# Nanobody mutations against a DUF1330 domain-containing protein

The nanobody covers a mostly helical surface of its target, a DUF1330 domain-containing protein from Gammaproteobacteria. One stretch offers a histidine between two glycines, and another mixes small hydrophobic side chains with acidic ones.

Target sequence: MAVIMVSTLKVKDWDLLAEYRKGAGPIVRGHGGELLGRSNAPECLHGTPADSVVLFRFPSREAVDVWLNDPEYAKLKPLRDRAADITLLVIDAPAP

Starting nanobody: QVQLVESGGALVQPGGSLRLSCAASGFTSSIAIVRWYRQAPGKEREWVAGIFSRDGFTSYEDSVKGRFTISRDDARNTVYLQMNSLKPEDTAVYYCAALARVRGSPTAYYNYWGQGTQVTVSS

The two are predicted to dock like this:
Amino acid sequence: MAVIMVSTLKVKDWDLLAEYRKGAGPIVRGHGGELLGRSNAPECLHGTPADSVVLFRFPSREAVDVWLNDPEYAKLKPLRDRAADITLLVIDAPAP
Amino acid sequence: QVQLVESGGALVQPGGSLRLSCAASGFTSSIAIVRWYRQAPGKEREWVAGIFSRDGFTSYEDSVKGRFTISRDDARNTVYLQMNSLKPEDTAVYYCAALARVRGSPTAYYNYWGQGTQVTVSS
Repeated sequence: MAVIMVSTLKVKDWDLLAEYRKGAGPIVRGHGGELLGRSNAPECLHGTPADSVVLFRFPSREAVDVWLNDPEYAKLKPLRDRAADITLLVIDAPAP
Repeated sequence: QVQLVESGGALVQPGGSLRLSCAASGFTSSIAIVRWYRQAPGKEREWVAGIFSRDGFTSYEDSVKGRFTISRDDARNTVYLQMNSLKPEDTAVYYCAALARVRGSPTAYYNYWGQGTQVTVSS
């Protein structure tokens, strides 16, 4: 069952975030992640704003766990954490 | 012992086709994903394609989408990369990698790498 991973970011350094994304993109795609949308200026209609929001579709909940535990991705976590405070959320995706 | 053995690399002309094989043996824990990477001289290794073991879901780098197809044969423990419409820029050493759970760990994974196979696309 496919899932959507929602990432909300409080960005500390946009240049580091860009460098992180350059390395992370191929890894996420290699785990079946498909970018559904990204905004570096999301419009906040109510509540607490985020600096950036990213949505990925993954083929399964397991694929998200495998990605998060991939040693190649682990190499990028220090850069990610210097770049932003990140919240990762997963929801079920609708059937295609 | 855990082994990944690539084969099928060759010299081919532009527009040609080639099929690479990655034979896996000796794994005592589950493989989550098999991926193909390539490395051209003077460049960093880049991801090309991947296939999930559980459900067969496949994914591709944009530059190879529509030209390359990853597949597997569970009976032979082998993953294939069919490469069609080859271009000189596809010239590289192609590596197979398997991401497998570390034995004795519920959450840790290790990337096992093959030795690579040379693909050369030239007139």

Numbering runs sequentially along each chain, without an antibody scheme. Every structure and effect described here comes from computational prediction rather than measurement.

## Round 1: I33T + N111E

Binder Ile33 in CDR1 rests on target His31, and Asn111 in CDR3 grazes target Glu72. Following these mutations, the binder is predicted to bind less tightly than the starting design, which is retained. No reliable pose emerges. Threonine may cover the histidine poorly, or glutamate may be repelled by the nearby acids.

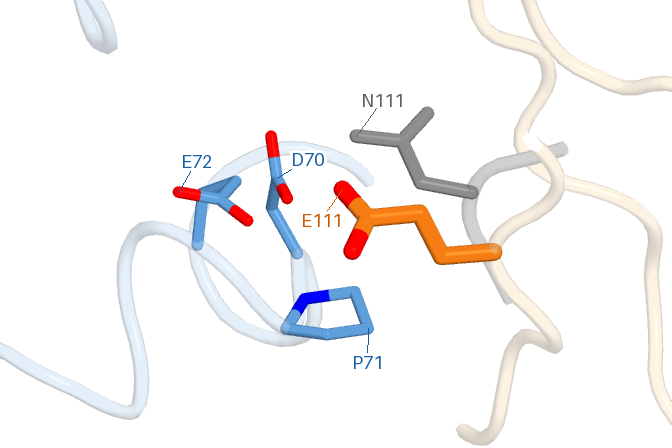
N111E is shown with the old side chain gray, the new one orange, and target Asp70, Pro71 and Glu72 blue. In every panel, a dashed line is a polar contact in that particular model; only those that persist from model to model count as bonds in the text.

## Round 2: T28I + I33L

In CDR1, Thr28 has no lasting target contact, while Ile33 lies against target His31. Next to the starting design, the variant is predicted to bind far better, and it becomes the best design so far.

Ile28 also makes no lasting contact, and Leu33 stays on the histidine. Binder Leu99 gains packing on target Val66, and binder Asn111 a hydrogen bond to target Asp70. Leucine's different branching may seat the loops better, though neither mutation is tested alone.

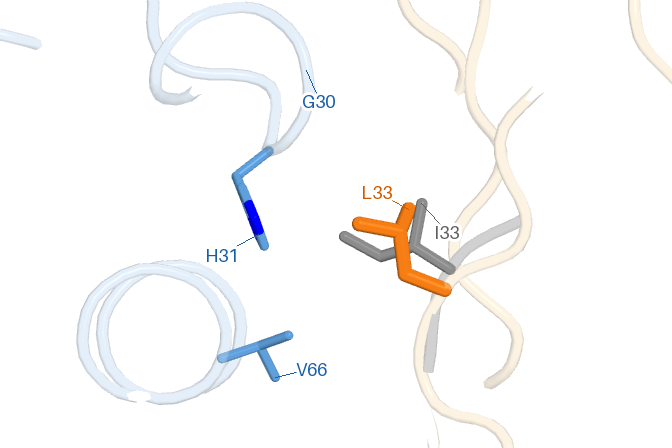
I33L is shown with target Gly30, His31 and Val66.

## Round 3: R54E + N111L

Arg54 in CDR2 packs against target Glu62 and forms a salt bridge with it, while binder Asn111 hydrogen-bonds to target Asp70. The target is expected to be bound far worse than by the best design so far. The variant cannot be placed confidently. Plausibly, glutamate repels one acid while leucine cannot hydrogen-bond to the other.

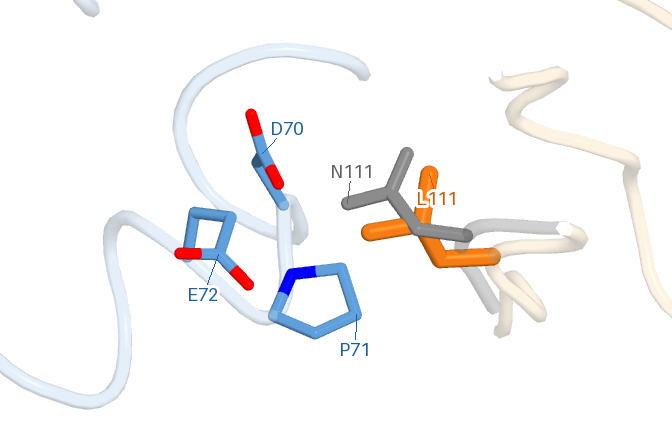
N111L is shown with target Asp70, Pro71 and Glu72.

## Round 4: A32M + Y110I

Ala32 in CDR1 sits on target Val66, and Tyr110 in CDR3 brushes target Pro71. Carrying both mutations, the binder forms a predicted interaction that roughly matches that of the best design so far, and neither is kept. Met32 reaches target Glu62 as well as Val66, while Ile110 remains marginal. Both positions seem to have some latitude.

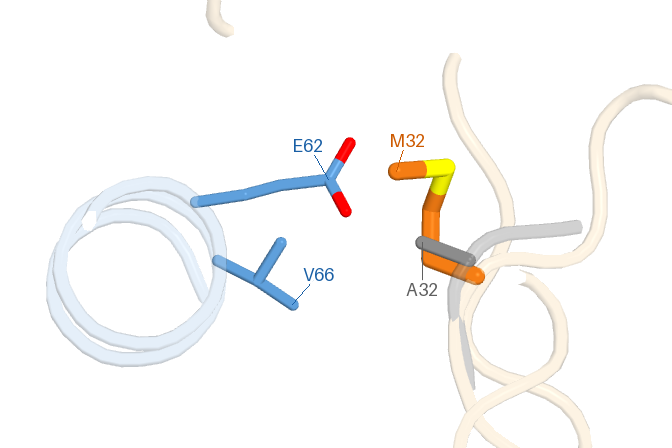
A32M is shown with target Glu62 and Val66.

## Round 5: L99M + Y109N

In CDR3, Leu99 lies against target Val66 and Asp70, and Tyr109 against target Val66 and Asn69. What this pair produces is weaker predicted binding.

Met99 adds target Pro71, but Asn109 loses steady contact. Other contacts rearrange, and the hydrogen bonds from binder Ser59 and Asn111 disappear. Asparagine may be too small and polar to replace the ring.

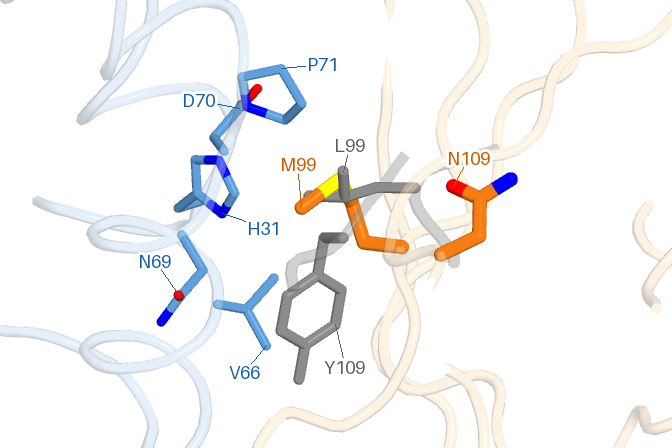
L99M + Y109N is shown with target His31, Val66, Asn69, Asp70 and Pro71.

## Round 6: L99M + Y109L

Binder Leu99 and Tyr109, which share target Val66, change again. The mutations render the binder less potent in predicted binding. Leu109 keeps the tyrosine's partners and Met99 adds target His31, but binder Ala32 leaves target Val66. Hydrophobic contact at 109 does not rescue the design, suggesting that the ring matters, that methionine fits poorly, or both.

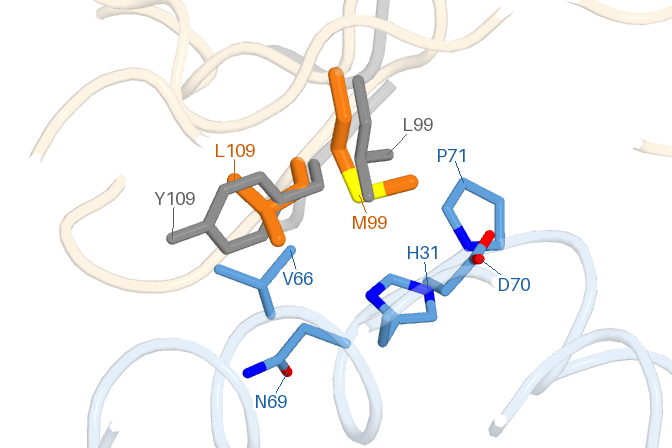
L99M + Y109L is shown with target His31, Val66, Asn69, Asp70 and Pro71.

## Round 7: R35Y + N111R

Arg35 in CDR1 forms a salt bridge with target Asp70, which also accepts a hydrogen bond from binder Asn111. Following these mutations, the binder is predicted to bind far less tightly. Its pose is uncertain, but an arginine at 111 apparently cannot make up for the two original interactions.

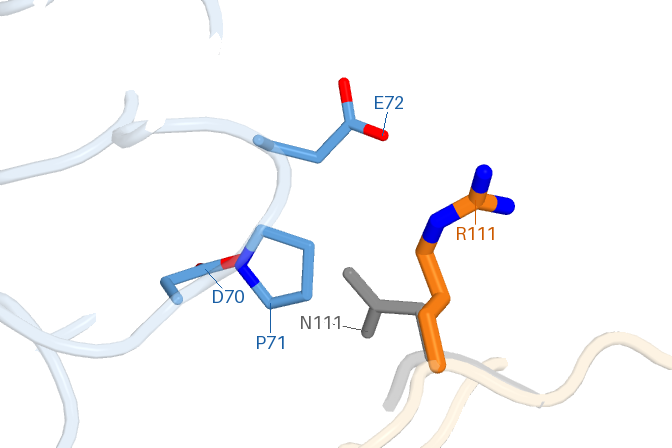
N111R is laid onto the earlier design's pose, beside target Asp70, Pro71 and Glu72.

## Round 8: S53V + Y109F

Ser53 in CDR2 has no regular partner, while binder Tyr109 covers target Val66 and Asn69. Next to the best design so far, the variant is predicted to bind about equally well, and it is not carried forward.

Phe109 keeps both contacts, so the hydroxyl looks dispensable. Binder Arg101 gains a salt bridge to target Glu62, perhaps offsetting contacts lost by binder Ala32 and Ser59.

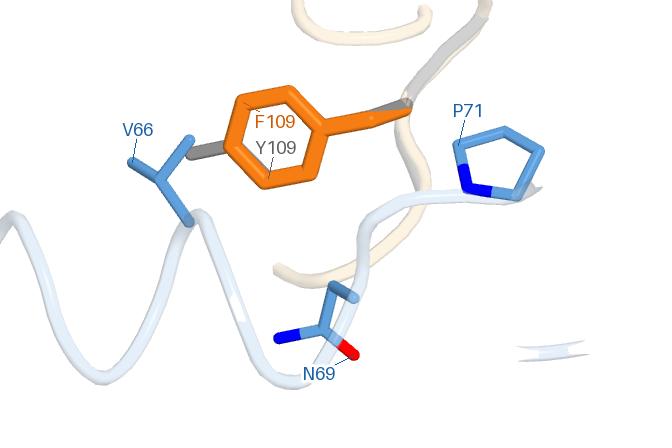
Y109F is shown with target Val66, Asn69 and Pro71.

## Round 9: A32M + R35Q

Binder Ala32 touches target Val66, and binder Arg35 pairs with target Asp70. After these changes, the target is expected to be bound far worse. No dependable pose is found. Since A32M is tolerated in round 4, replacing the charged arginine with shorter, neutral glutamine is the likelier cause.

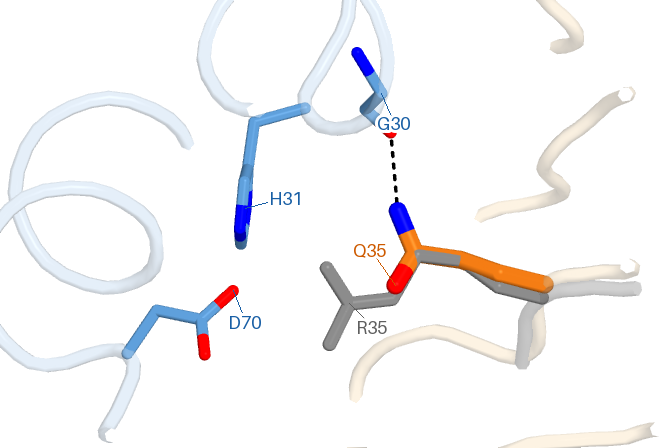
R35Q is shown with target Gly30, His31 and Asp70.

## Round 10: R54L + N111S

Binder Arg54 and Asn111 engage target Glu62 and Asp70, respectively. Carrying these mutations, the binder forms a weaker modelled interaction than the best design so far. Leu54 only skims target Glu62, and Ser111 only skims target Asp70 and Pro71. A salt bridge gained between binder Glu61 and target Arg29 seems insufficient compensation.

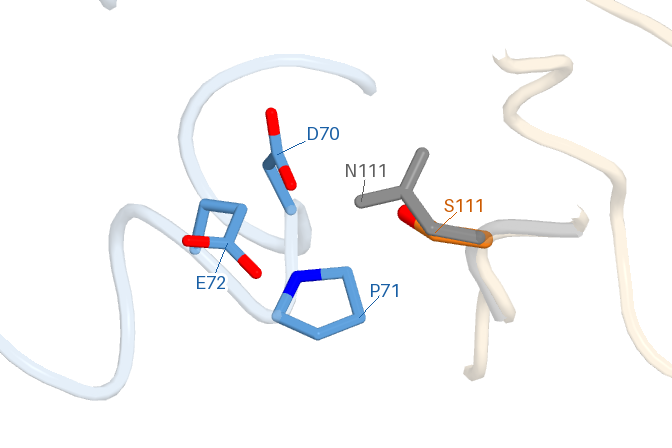
N111S is shown with target Asp70, Pro71 and Glu72.

## Round 11: F52Q + S59E

In CDR2, Phe52 rests on target His31 and Ala63, and Ser59 hydrogen-bonds to the backbone of target Arg29. The result is far weaker predicted binding, with no trustworthy pose. Glutamine gives up aromatic packing, and glutamate's charged side chain cannot donate a hydrogen bond, so either could be responsible.

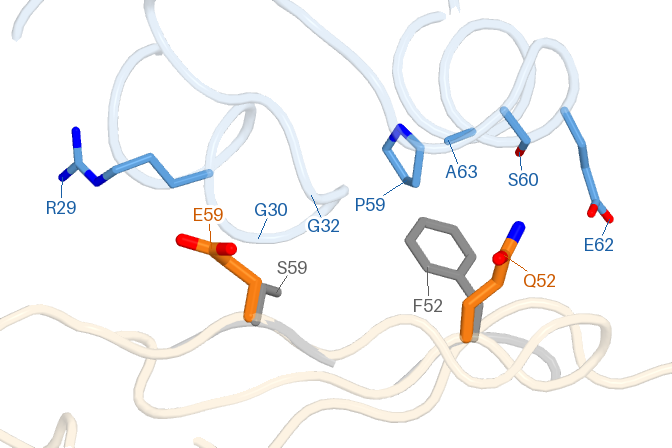
F52Q + S59E is laid onto the earlier design's pose, beside target Arg29, Gly30, Gly32, Pro59, Ser60, Glu62 and Ala63.

## Round 12: L33G + R54Y

Binder Leu33 meets target His31, and binder Arg54 pairs with target Glu62. These mutations are predicted to render the binder far less potent at binding. The pose is unresolved. Glycine probably leaves a gap over the histidine, although the bulky tyrosine may contribute.

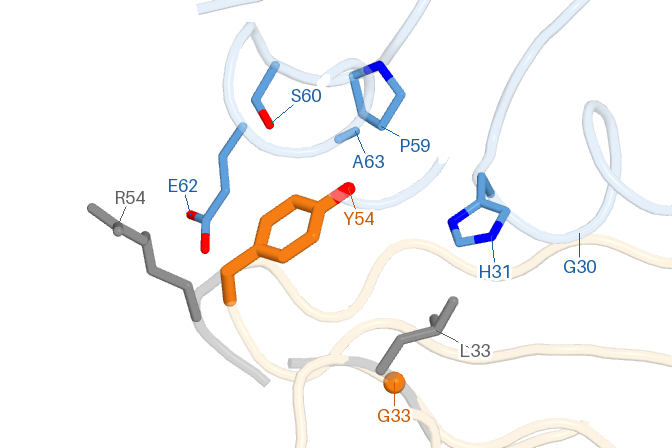
L33G + R54Y is shown with target Gly30, His31, Pro59, Ser60, Glu62 and Ala63.

## Round 13: R54I + S59F

Binder Arg54 makes its salt bridge to target Glu62, and binder Ser59 bonds to the backbone of target Arg29. Following these mutations, the binder is predicted to bind far more tightly, and it becomes the best design so far.

Ile54 hardly reaches the glutamate, but Phe59 spreads across target Gly30, His31 and Gly32. Binder Arg35 now hydrogen-bonds to the backbone of target Gly30. Binder Phe52 and Thr107 gain target Pro59 and Asn69, respectively, while binder Asn111 loses its hydrogen bond. Glycines leave backbone exposed for a flat ring to lie on, which may explain the gain, though the two mutations are not separated.

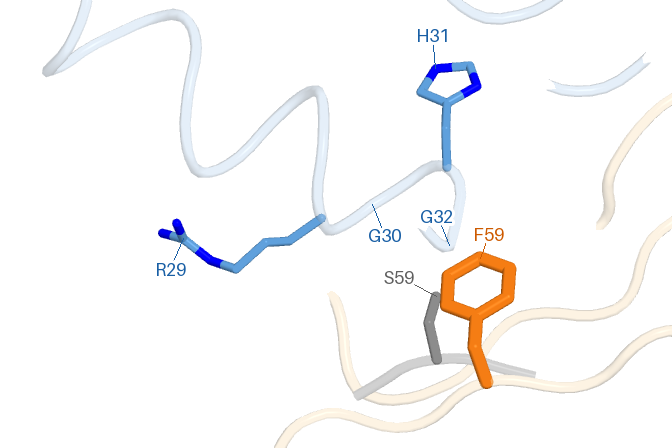
S59F is shown with target Arg29, Gly30, His31 and Gly32.

## Round 14: L99K + Y109S

Binder Leu99 still covers target Val66 and Asp70, and binder Tyr109 covers target Val66 and Asn69. Next to the best design so far, the variant is predicted to bind far worse. It has no convincing pose. Losing hydrophobic cover over the valine probably outweighs any attraction between lysine and the aspartate.

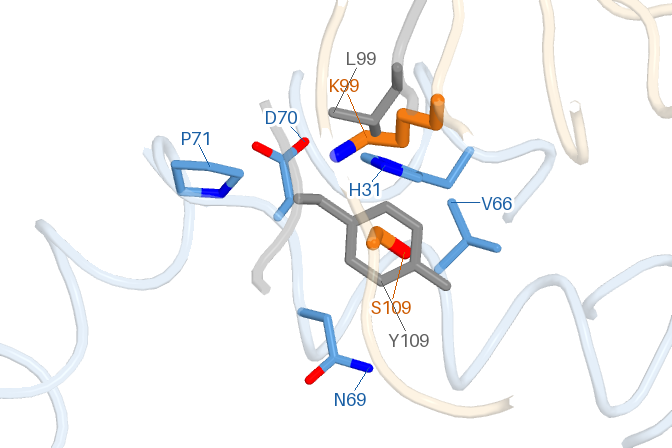
L99K + Y109S is shown with target His31, Val66, Asn69, Asp70 and Pro71.

## Round 15: F57V + L99F

Phe57 in CDR2 leans on target Pro59, and binder Leu99 on target Val66 and Asp70. Following these mutations, the target is expected to be bound far worse.

Val57 keeps the proline, Phe99 adds target His31 and Pro71, and binder Thr107 loses target Asn69. These contacts do not readily explain so large a drop.

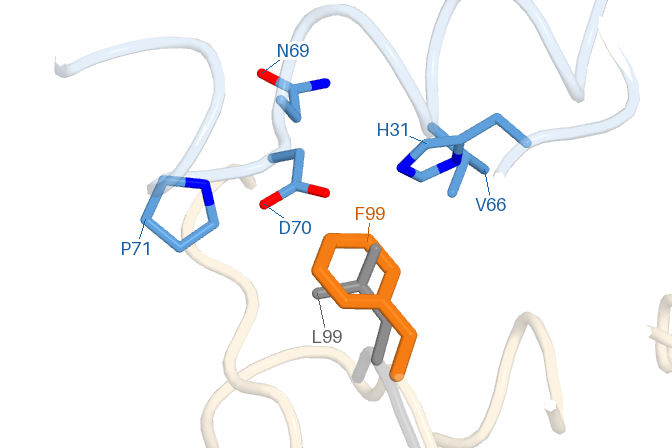
L99F is shown with target His31, Val66, Asn69, Asp70 and Pro71.

## Round 16: L33Y + L99I

Binder Leu33 contacts target His31, and binder Leu99 contacts target Val66 and Asp70. Carrying these replacements, the binder forms a far weaker predicted interaction. Its placement is uncertain. Tyrosine may crowd the histidine, and isoleucine, which branches closer to the backbone, may not reproduce leucine's fit.

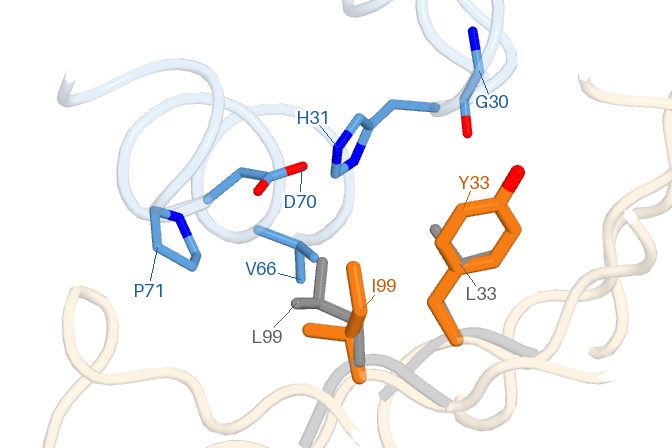
L33Y + L99I is laid onto the earlier design's pose, beside target Gly30, His31, Val66, Asp70 and Pro71.

## Round 17: R35K + F57M

Binder Arg35 bonds to the backbone of target Gly30, and binder Phe57 rests on target Pro59. What this pair produces is far weaker computed binding. Both new residues keep those contacts, and only binder Thr107's packing on target Asn69 is lost, leaving the drop largely unexplained. The flat shapes of the guanidinium group and the ring may matter.

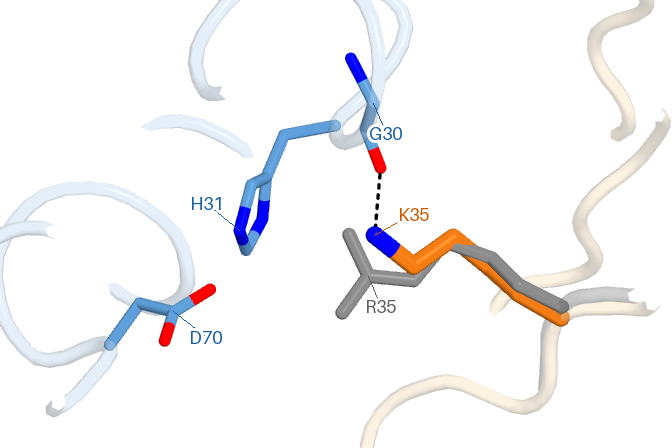
R35K is shown with target Gly30, His31 and Asp70.

## Final design: T28I + I33L + R54I + S59F

The overall best design comes from round 13 and includes the mutations of round 2. It is predicted to bind far better than the start, with a confidently modelled interface.

Final nanobody: QVQLVESGGALVQPGGSLRLSCAASGFISSIALVRWYRQAPGKEREWVAGIFSIDGFTFYEDSVKGRFTISRDDARNTVYLQMNSLKPEDTAVYYCAALARVRGSPTAYYNYWGQGTQVTVSS

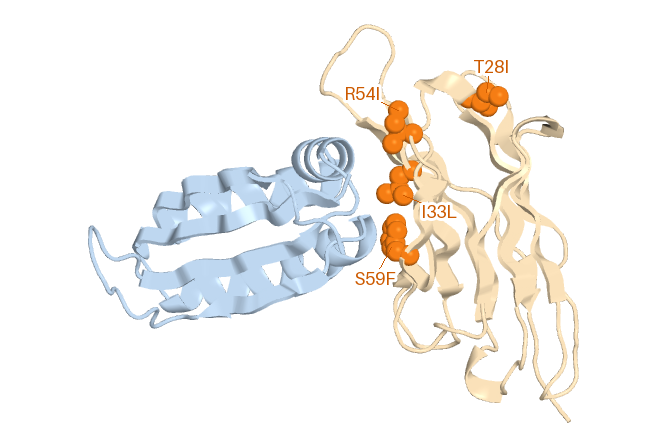
The whole final complex is shown with the target pale blue, the binder pale orange, and side chains that differ from the start as orange spheres.

## What this target wants from a binder

The predictions favor close hydrophobic packing around target His31 and Val66. On the histidine side, they favor leucine at binder position 33 and phenylalanine at 52, 57 and 59, with framework Trp47 against target Arg29 and Gly30. On the valine side, they favor leucine at binder position 99 and an aromatic ring, tyrosine or phenylalanine, at 109. Arginine is preferred at binder position 35, where even the variant with lysine fares poorly.

Binder positions 32, 53 and 110 appear tolerant, and the salt bridge from 54 is dispensable, at least alongside Phe59. Binder Asn111 is safest retained, since every variant replacing it loses predicted affinity, although the final design lacks its hydrogen bond.

The predictions disfavor acids facing target Glu62 or Asp70, polar replacements for the main packing residues, and changes of size or branching at the two leucines. Because all the mutations come in pairs, these preferences for single positions remain inferences.